Mutating a minibinder against a thioredoxin domain-containing protein

The target is a thioredoxin domain-containing protein from Bacteroidota.

Target sequence: MKKLFTIALLAVTLSGVAQKGKTFPDTQGATLDDKDKSIPFKNGKMSIMAVAFHRGAEEELKKWLNPLYNTFMVKSKAKNVDMSTSYDVNFVFVPMIAGIKMIAEEFKASTDKAFWPVVLDTKKSDMKAAAASLGITDRKIPYIFVLDKDGKVIDVQMGEYSESKIDAMEEAME

Starting binder: NKELVEELREEIRELKAAIAAAASGGALAEFKEQFAFDDNFDEDDIELIQHIIKKLREYLRRVQQ

The two are predicted to dock like this:
């Protein structure tokens, strides 16, 4: 009985990394500045993708936006002295807008215009299917992916924003 | 929660009808654009539906001023 319990714990731990090594499914959307985009990007660069697969993840996902953008998209000479923090990556933020213009306008009103080109509005059904493809069982938390140039998941952070989770993403990219 | 989804769908339909009856000209056109979605919701969508209803109630209050 104790050995079977131990094996069951290990199986649960292994399913927590089920996304790593999978390819993020091709997904169509429109940016908040009305440009059609397909993700994952196929432009020879790695990608940072912050995703809500369900409306319930939206509030926590929003807390990731500024920290992620500042880490991966903003260049700072002071931050680069002892570490390389000047990244050449794609960044996309995928909240649960679900193609509803009122929700898109609400998001635009609550965010800096500089973010509109990196916020992607997608179909609700596509995001549900993407979660299933990735083996995601808890869709009510945000997922933050590091993708290689082919759209393969090389790291994933989940749930509440924290600086240590961003540090883990940076380490996975080295 | 199928019963809840059906109750929420009916509330959306009632709010849309009330807004359409109260709004005129440009406000009606804006409303139809902003809230142009189908009501193909299931139990997975309860949080989304509740958010939409909140915004519809706010919109109705605005057009009834």
């Amino acid at each position: 009985m104790k050995k079977l319990f131990t094996i069951a714990l290990l199986a649960v731990t292994l399913s927590g990394v089920a996304q790593k090594g999978k390819t993020f499914p091709d997904t169509q959307g429109a940016t908040l500045d009305d440009k059609d985009k397909s993700i994952p990007f196929k432009n020879g660069k790695m990608s940072i993708m912050a995703v809500a697969f369900h409306r319930g993840a939206e509030e926590e996902l929003k807390k990731w936006l500024n920290p992620l953008y500042n880490t991966f998209m903003v260049k700072s000479k002071a931050k680069n002295v002892d570490m390389s923090t000047s990244y050449d990556v794609n960044f996309v933020f995928v909240p649960m807008i679900a193609g509803i213009k009122m929700i898109a306008e609400e998001f635009k009103a609550s965010t800096d215009k500089a973010f509109w080109p990196v916020v992607l509005d997608t179909k609700k059904s596509d995001m549900k299917a993407a979660a299933a493809s990735l083996g995601i069982t808890d869709r009510k938390i945000p997922y933050i992916f590091v993708l290689d140039k082919d759209g393969k998941v090389i790291d994933v952070q989940m749930g509440e924003y924290s600086e240590s989770k961003i540090d883990a993403m940076e380490e996975a990219m080295e | 929660n199928k019963e809840l989804v059906e109750e929420l769908r009916e509330e959306i339909r009632e709010l849309k009808a009330a807004i359409a009856a109260a709004a005129s000209g440009g406000a009606l056109a804006e409303f139809k654009e902003q809230f142009a979605f189908d009501d193909n919701f299931d139990e997975d969508d309860i949080e989304l539906i509740q958010h939409i209803i909140k915004k519809l109630r706010e919109y109705l209050r605005r057009v009834q001023q």

Every structure and binding outcome here is predicted, not measured.

1. The first mutant combines p.Gln34Arg, p.Phe37Val and p.Asp45Phe. In the starting binder, its parent, Gln34 makes a backbone hydrogen bond to target Met102, Phe37 rests on target Ile100, and Asp45 forms a salt bridge with target Lys124. Predicted affinity sinks far below the parent's. No reliable pose emerges; lost hydrophobic contact and lost charge pairing may both contribute.

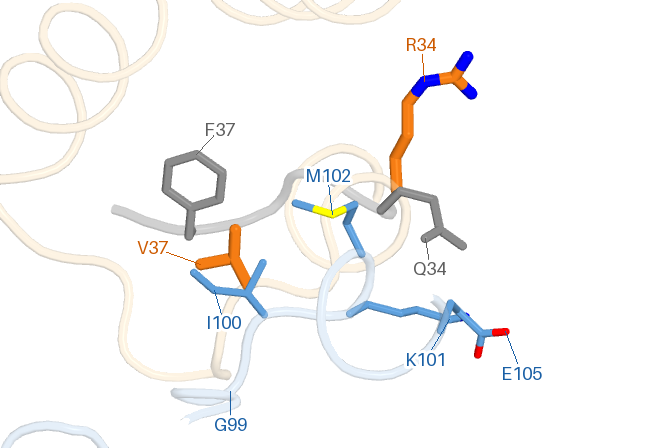
Binder p.Gln34Arg and p.Phe37Val overlaid on the parent's pose near target Ile100 and Met102, with old side chains gray, new ones orange and target residues blue. In every panel, a dashed line is a polar contact in that particular model; the discussion ignores those that don't recur across predictions.

2. Next come p.Gln34Tyr, p.Asp44Ile and p.His51Glu. Binder Asp44 pairs with target Arg139, and His51 hydrogen-bonds to target Arg55 and Glu106. Relative to the parent, the mutations greatly weaken the predicted association. Tyr34 lies against target Lys101, Met102 and Glu105, and Ile44 against Lys128. Glu51 pairs with target Arg55 but sits near Glu106, a possible source of repulsion.

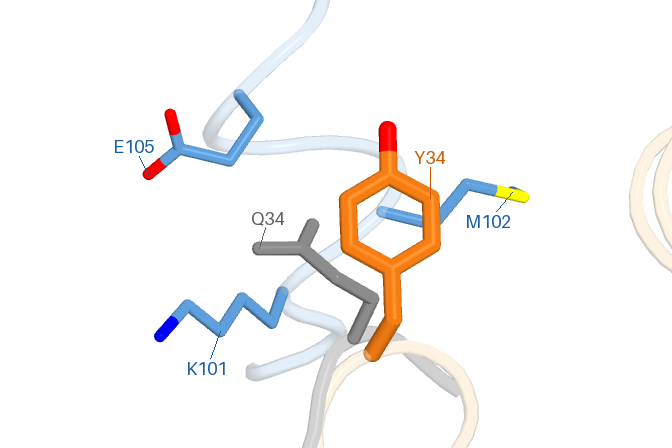
Binder p.Gln34Tyr beside target Lys101, Met102 and Glu105.

3. Mutations p.Asp44Phe and p.Tyr59Phe replace the binder aspartate that bonds to target His54 and Arg139, and a tyrosine without lasting target contact. All told, the mutant is predicted to bind more strongly, and it becomes the parent. Phe44 only grazes target His54, and Phe59 makes no lasting contact. Binder Asp45 gains a salt bridge to target Lys128, and Glu47 moves from target Arg55 to His54. These contacts do not clearly explain the gain.

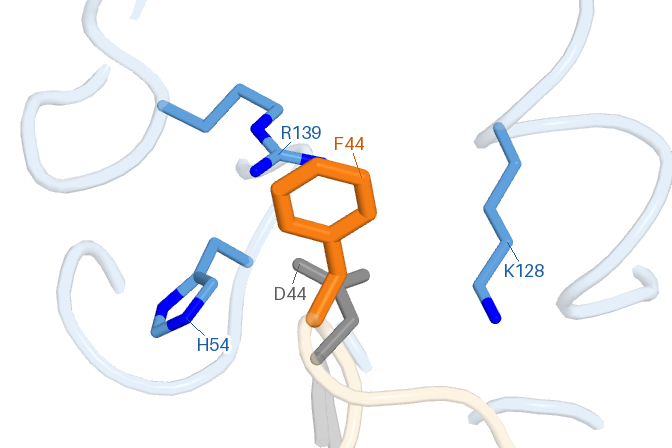
Binder p.Asp44Phe with target His54, Lys128 and Arg139.

4. In helix 3, p.Ile52Asn alters a contact with target Ile100, while p.Lys55Phe replaces a lysine that reaches target Met102 and Glu106. Swap these in and the binder ends up far weaker in the prediction. It finds no dependable pose, perhaps because a polar amide suits Ile100 poorly or because phenylalanine cannot pair with Glu106.

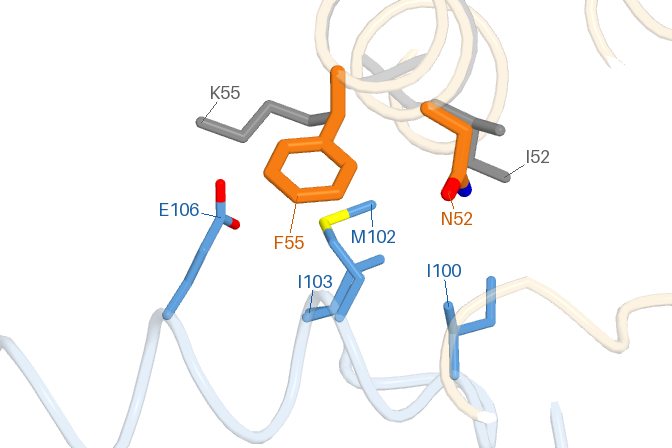
Binder p.Ile52Asn and p.Lys55Phe overlaid on the parent's pose near target Ile100, Met102 and Glu106.

5. This mutant carries p.Gln34Glu and p.Phe41His. Binder Gln34 lies against target Lys101 and Met102, and loop residue Phe41 against target Lys124. Its predicted affinity falls far below the parent's. The binder's placement is uncertain, and neither mutation can be singled out.

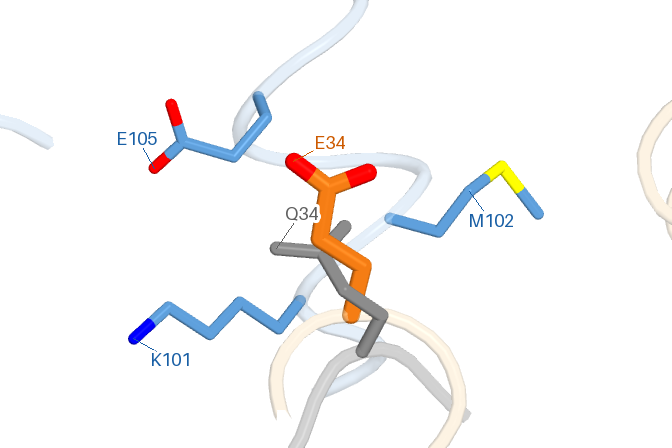
Binder p.Gln34Glu with target Lys101, Met102 and Glu105.

6. Alone, p.Ile52Met changes the helix 3 side chain touching target Ile100. Relative to the parent, it weakens the predicted association. Met52 reaches target Ile100, Met102 and Ile103, while binder Leu48 trades target Lys124 for Ile100. Wider contact need not mean better fit: flexible methionine may cost more to hold in place.

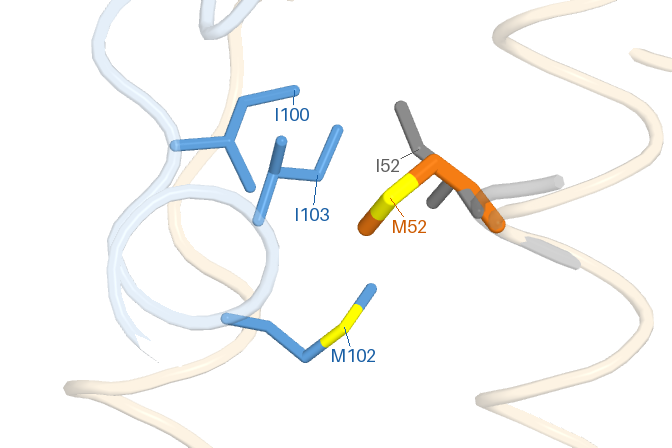
Binder p.Ile52Met with target Ile100, Met102 and Ile103.

7. With p.Glu47Leu, the binder exchanges a glutamate that touches target His54, hydrogen-bonds to the Gly56 backbone and pairs with Lys140. All told, the mutant is predicted to bind far more weakly. Leu47 rests on target His54 and Arg55 but cannot make those polar bonds. The binder's loop also rearranges, with Asp42 losing target Lys128, which may add to the cost.

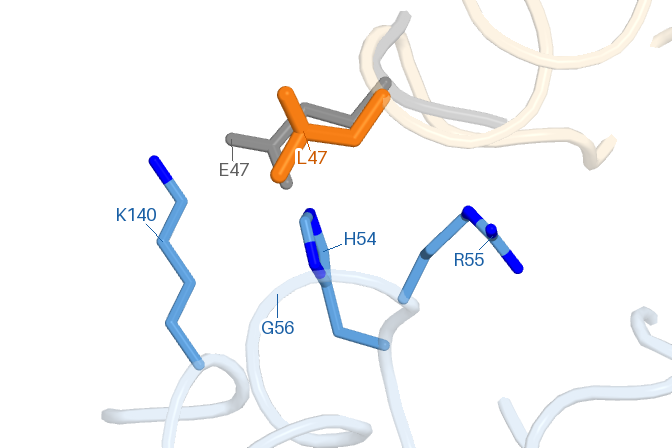
Binder p.Glu47Leu with target His54, Arg55, Gly56 and Lys140.

8. Mutations p.Asp42Ser and p.Glu47Tyr replace the binder's partners for target Lys128 and Lys140, respectively. With both swapped in, the binder is expected to be much weaker. Ser42 only brushes Lys128, and Tyr47 lies along target His54, Arg55 and Gly56. Such packing apparently cannot make up for the lost acids.

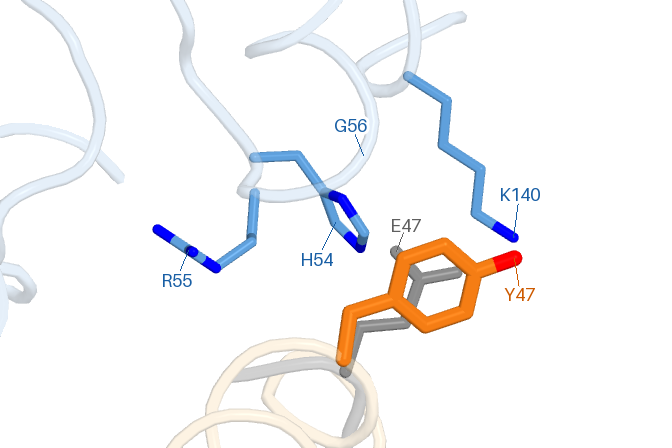
Binder p.Glu47Tyr with target His54, Arg55, Gly56 and Lys140.

9. Mutation p.Ile52Leu puts an isomer in place of the binder residue touching target Ile100. Predicted affinity rises above the parent's, and the mutation is carried forward. Leu52 keeps the same partner, while binder Leu48 loses target Lys124. The contacts offer no explanation, though leucine generally favors helices more than isoleucine does.

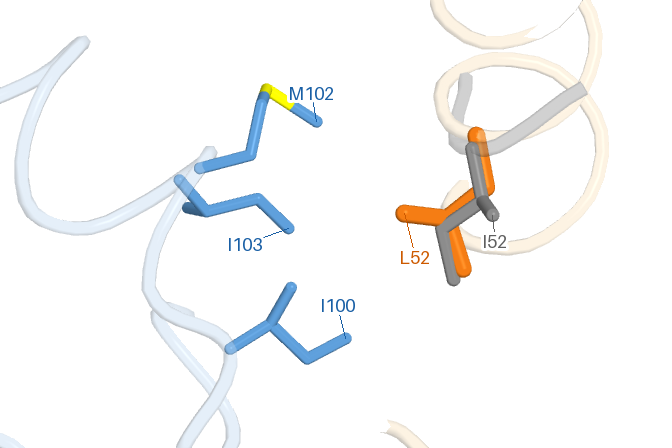
Binder p.Ile52Leu with target Ile100, Met102 and Ile103.

10. Here p.Gln34Glu joins p.Leu52Ile, at binder positions touching target Met102 and Ile100, respectively. Relative to the parent, the pair greatly weakens the predicted association. Glu34 keeps the backbone bond to Met102 and adds contact with target Lys101, while Ile52 still meets Ile100. Undoing the leucine probably costs something, and Glu34 may be repelled by nearby target Glu105.

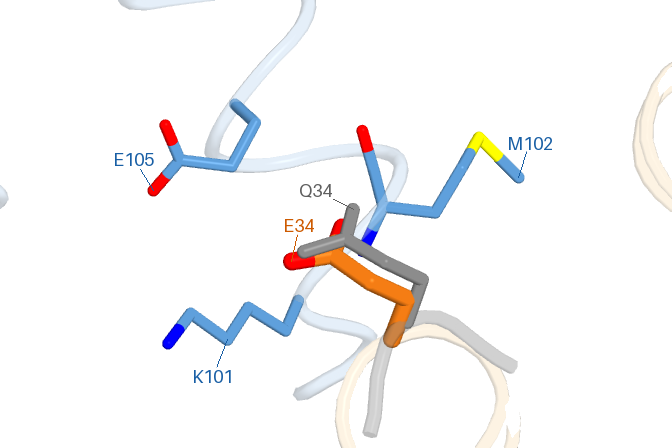
Binder p.Gln34Glu with target Lys101, Met102 and Glu105.

11. This mutant combines p.Gln34Met, p.Glu47Asp and p.Leu48Asp. Binder Gln34 contacts target Met102, Glu47 reaches His54, Gly56 and Lys140, and Leu48 leans on Arg55. All told, it is predicted to bind more strongly and becomes the parent. The pose shifts: Met34 spans target Lys101, Met102 and Glu105, Asp47 has no lasting contact, and Asp48 forms a salt bridge with target Arg55. Binder Asp38 takes over target Lys124 from Asp45, and Asp42 gains backbone hydrogen bonds with target His54 and Arg139. The reorganized charge pairing may help, but no mutation can claim the credit alone.

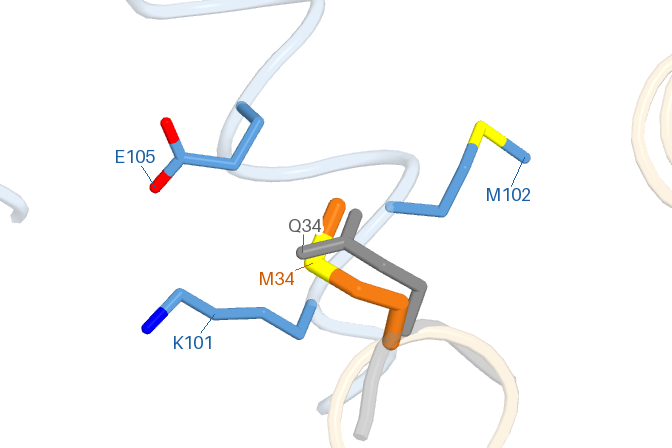
Binder p.Gln34Met with target Lys101, Met102 and Glu105.

12. Mutation p.Ala36Ser adds a hydroxyl to a binder loop residue that skims target Gly99 and Ile100. Swap it in and the binder ends up weaker in the prediction. Ser36 skims only Gly99, a change too small to explain the result clearly.

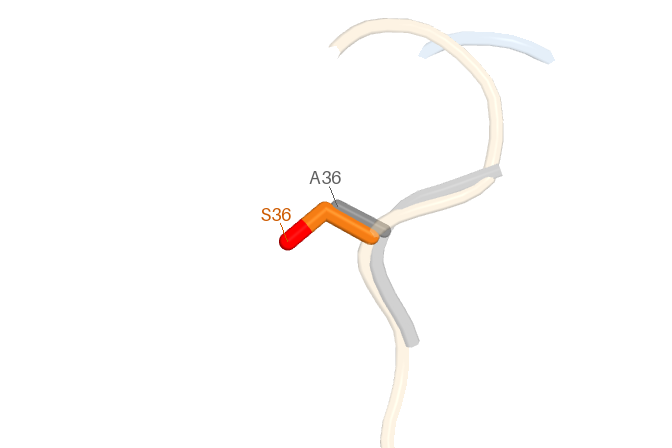
Binder p.Ala36Ser, with no target residue close enough to be drawn.

13. In the same loop, p.Asp38Gln replaces the aspartate paired with target Lys124. Predicted affinity drops far below the parent's. No trustworthy pose remains. Neutral glutamine cannot form the salt bridge, suggesting that this charge helps anchor the loop.

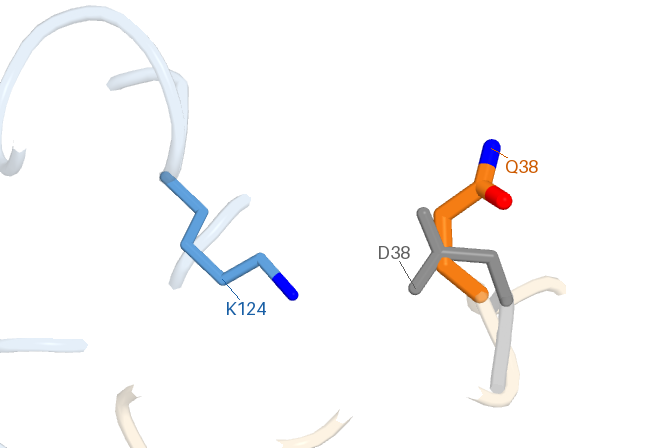
Binder p.Asp38Gln with target Lys124.

14. Next are p.Asp45Asn and p.His51Asn. Binder Asp45 now pairs with target Lys140, and His51 touches and hydrogen-bonds to target Glu106. Relative to the parent, the mutations sharply weaken the predicted association. The pose is unresolved; losing the charge, the histidine ring or both could be responsible.

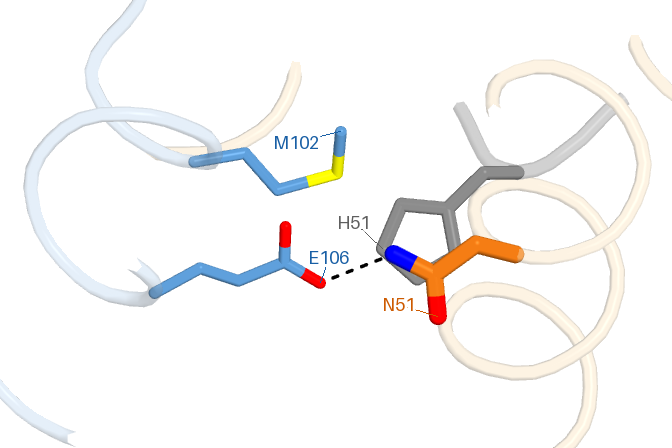
Binder p.His51Asn with target Met102 and Glu106.

15. Mutations p.Phe35Ala and p.Asp48Ile replace the binder's ring against target Met102 and its acid paired with target Arg55. All told, the mutant is predicted to bind much more weakly. Ala35 hardly reaches Met102, and Ile48 touches target Arg55 and Met96 without a salt bridge. The pose shifts and backbone hydrogen bonds at binder Met34 and Asp42 disappear, suggesting that the replaced side chains help position the binder.

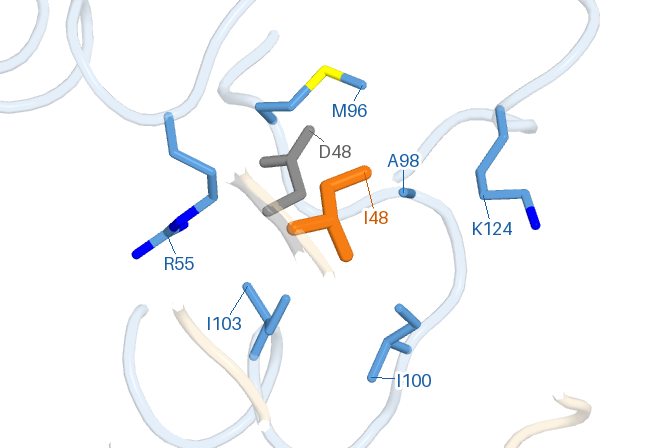
Binder p.Asp48Ile near target Arg55 and Met96, with the parent overlaid on the new pose.

16. This mutant carries p.Met34Tyr, p.Phe35Asp and p.Phe44Pro. Binder Met34 and Phe35 both touch target Met102, while Phe44, in the parent's pose, nestles against target Arg55, Ala98, Ile100 and Ile103. Swap all three in and the binder is expected to be far weaker. It has no convincing pose, plausibly because both phenyl rings are stripped from a largely hydrophobic surface.

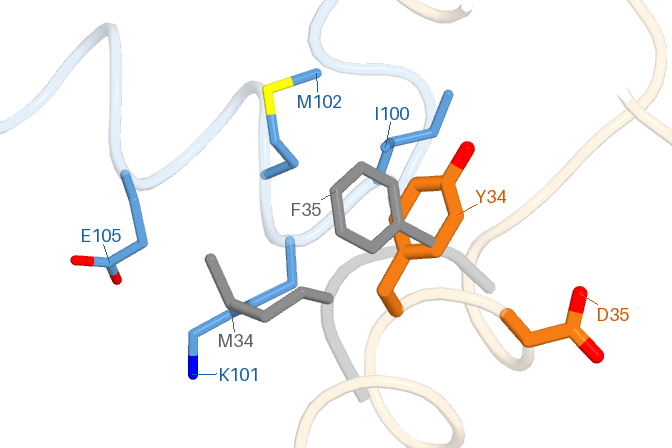
Binder p.Met34Tyr and p.Phe35Asp overlaid on the parent's pose near target Ile100, Lys101, Met102 and Glu105.

17. Mutations p.Glu33Gly and p.Lys55Arg alter the binder's salt bridge to target Lys101 and a contact with target Met102. Predicted affinity sinks far below the parent's. No reliable pose is found. Glycine removes the charge and may loosen helix 2, though arginine's bulkier tip could also matter.

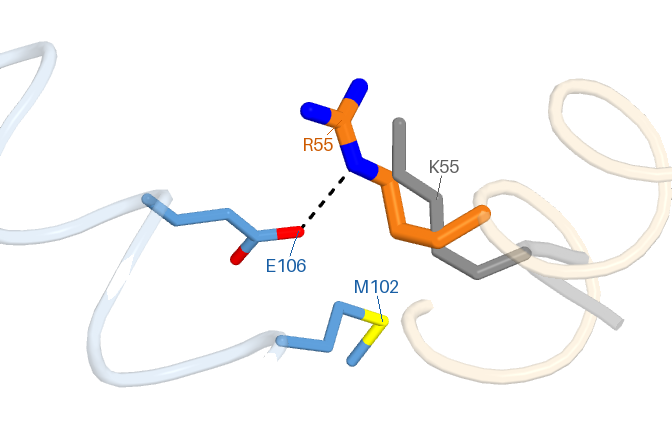
Binder p.Lys55Arg with target Met102 and Glu106.

18. Mutation p.Asp45Thr replaces the binder acid paired with target Lys140. Relative to the parent, it leaves the predicted association about the same, and the parent is kept. Thr45 brushes target His54, Arg55 and Gly56, while binder Asp42 loses its bond to target Arg139 and Phe44 loses target Ala98. The Lys140 salt bridge seems dispensable here, which points toward p.His51Asn in mutant 14 without proving it.

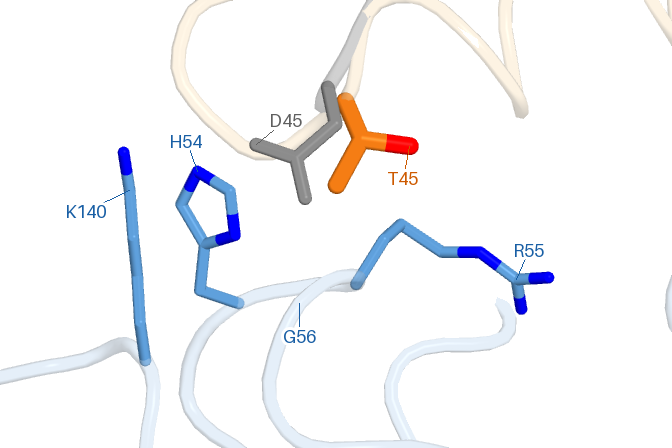
Binder p.Asp45Thr with target His54, Arg55, Gly56 and Lys140.

The best design is mutant 11, predicted to bind far more strongly than the starting binder. It carries p.Gln34Met, p.Asp44Phe, p.Glu47Asp, p.Leu48Asp, p.Ile52Leu and p.Tyr59Phe.

Final binder: NKELVEELREEIRELKAAIAAAASGGALAEFKEMFAFDDNFDEFDIDDIQHLIKKLREFLRRVQQ

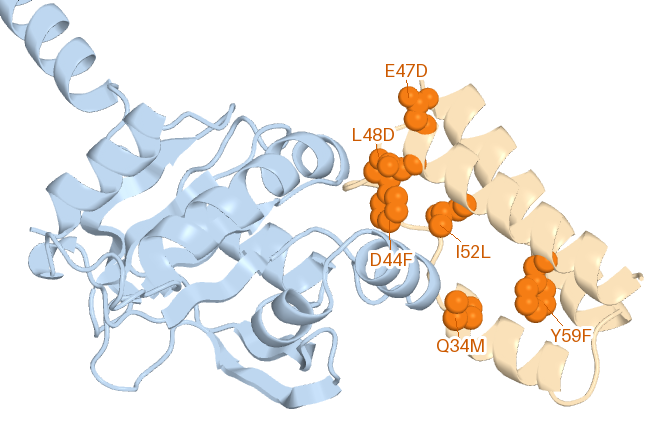
The final complex, with the target pale blue, the binder pale orange and side chains that differ from the start as orange spheres.

For this target, the predictions favor hydrophobic contact flanked by acids. Binder Met34, Phe35, Phe37 and Phe44 cover the target surface around Ile100, Met102 and Ile103, and leucine is preferred to isoleucine or methionine at binder position 52. Binder Glu33, Asp38, Asp42, Glu43 and Asp48 pair with target Lys101, Lys124, Lys128, Arg139 and Arg55, respectively, with the clearest individual support for Asp38. Binder His51 supplies a hydrogen bond to target Glu106, Lys55 rests on target Met102, and position 45 tolerates threonine.

The predictions argue against neutralizing binder Asp38, putting serine at 36, or replacing Glu47 with leucine while it bonds to the target. On evidence from combined mutations only, they also disfavor shrinking the interface phenylalanines and placing glutamate at binder position 34 or 51, near target Glu105 and Glu106.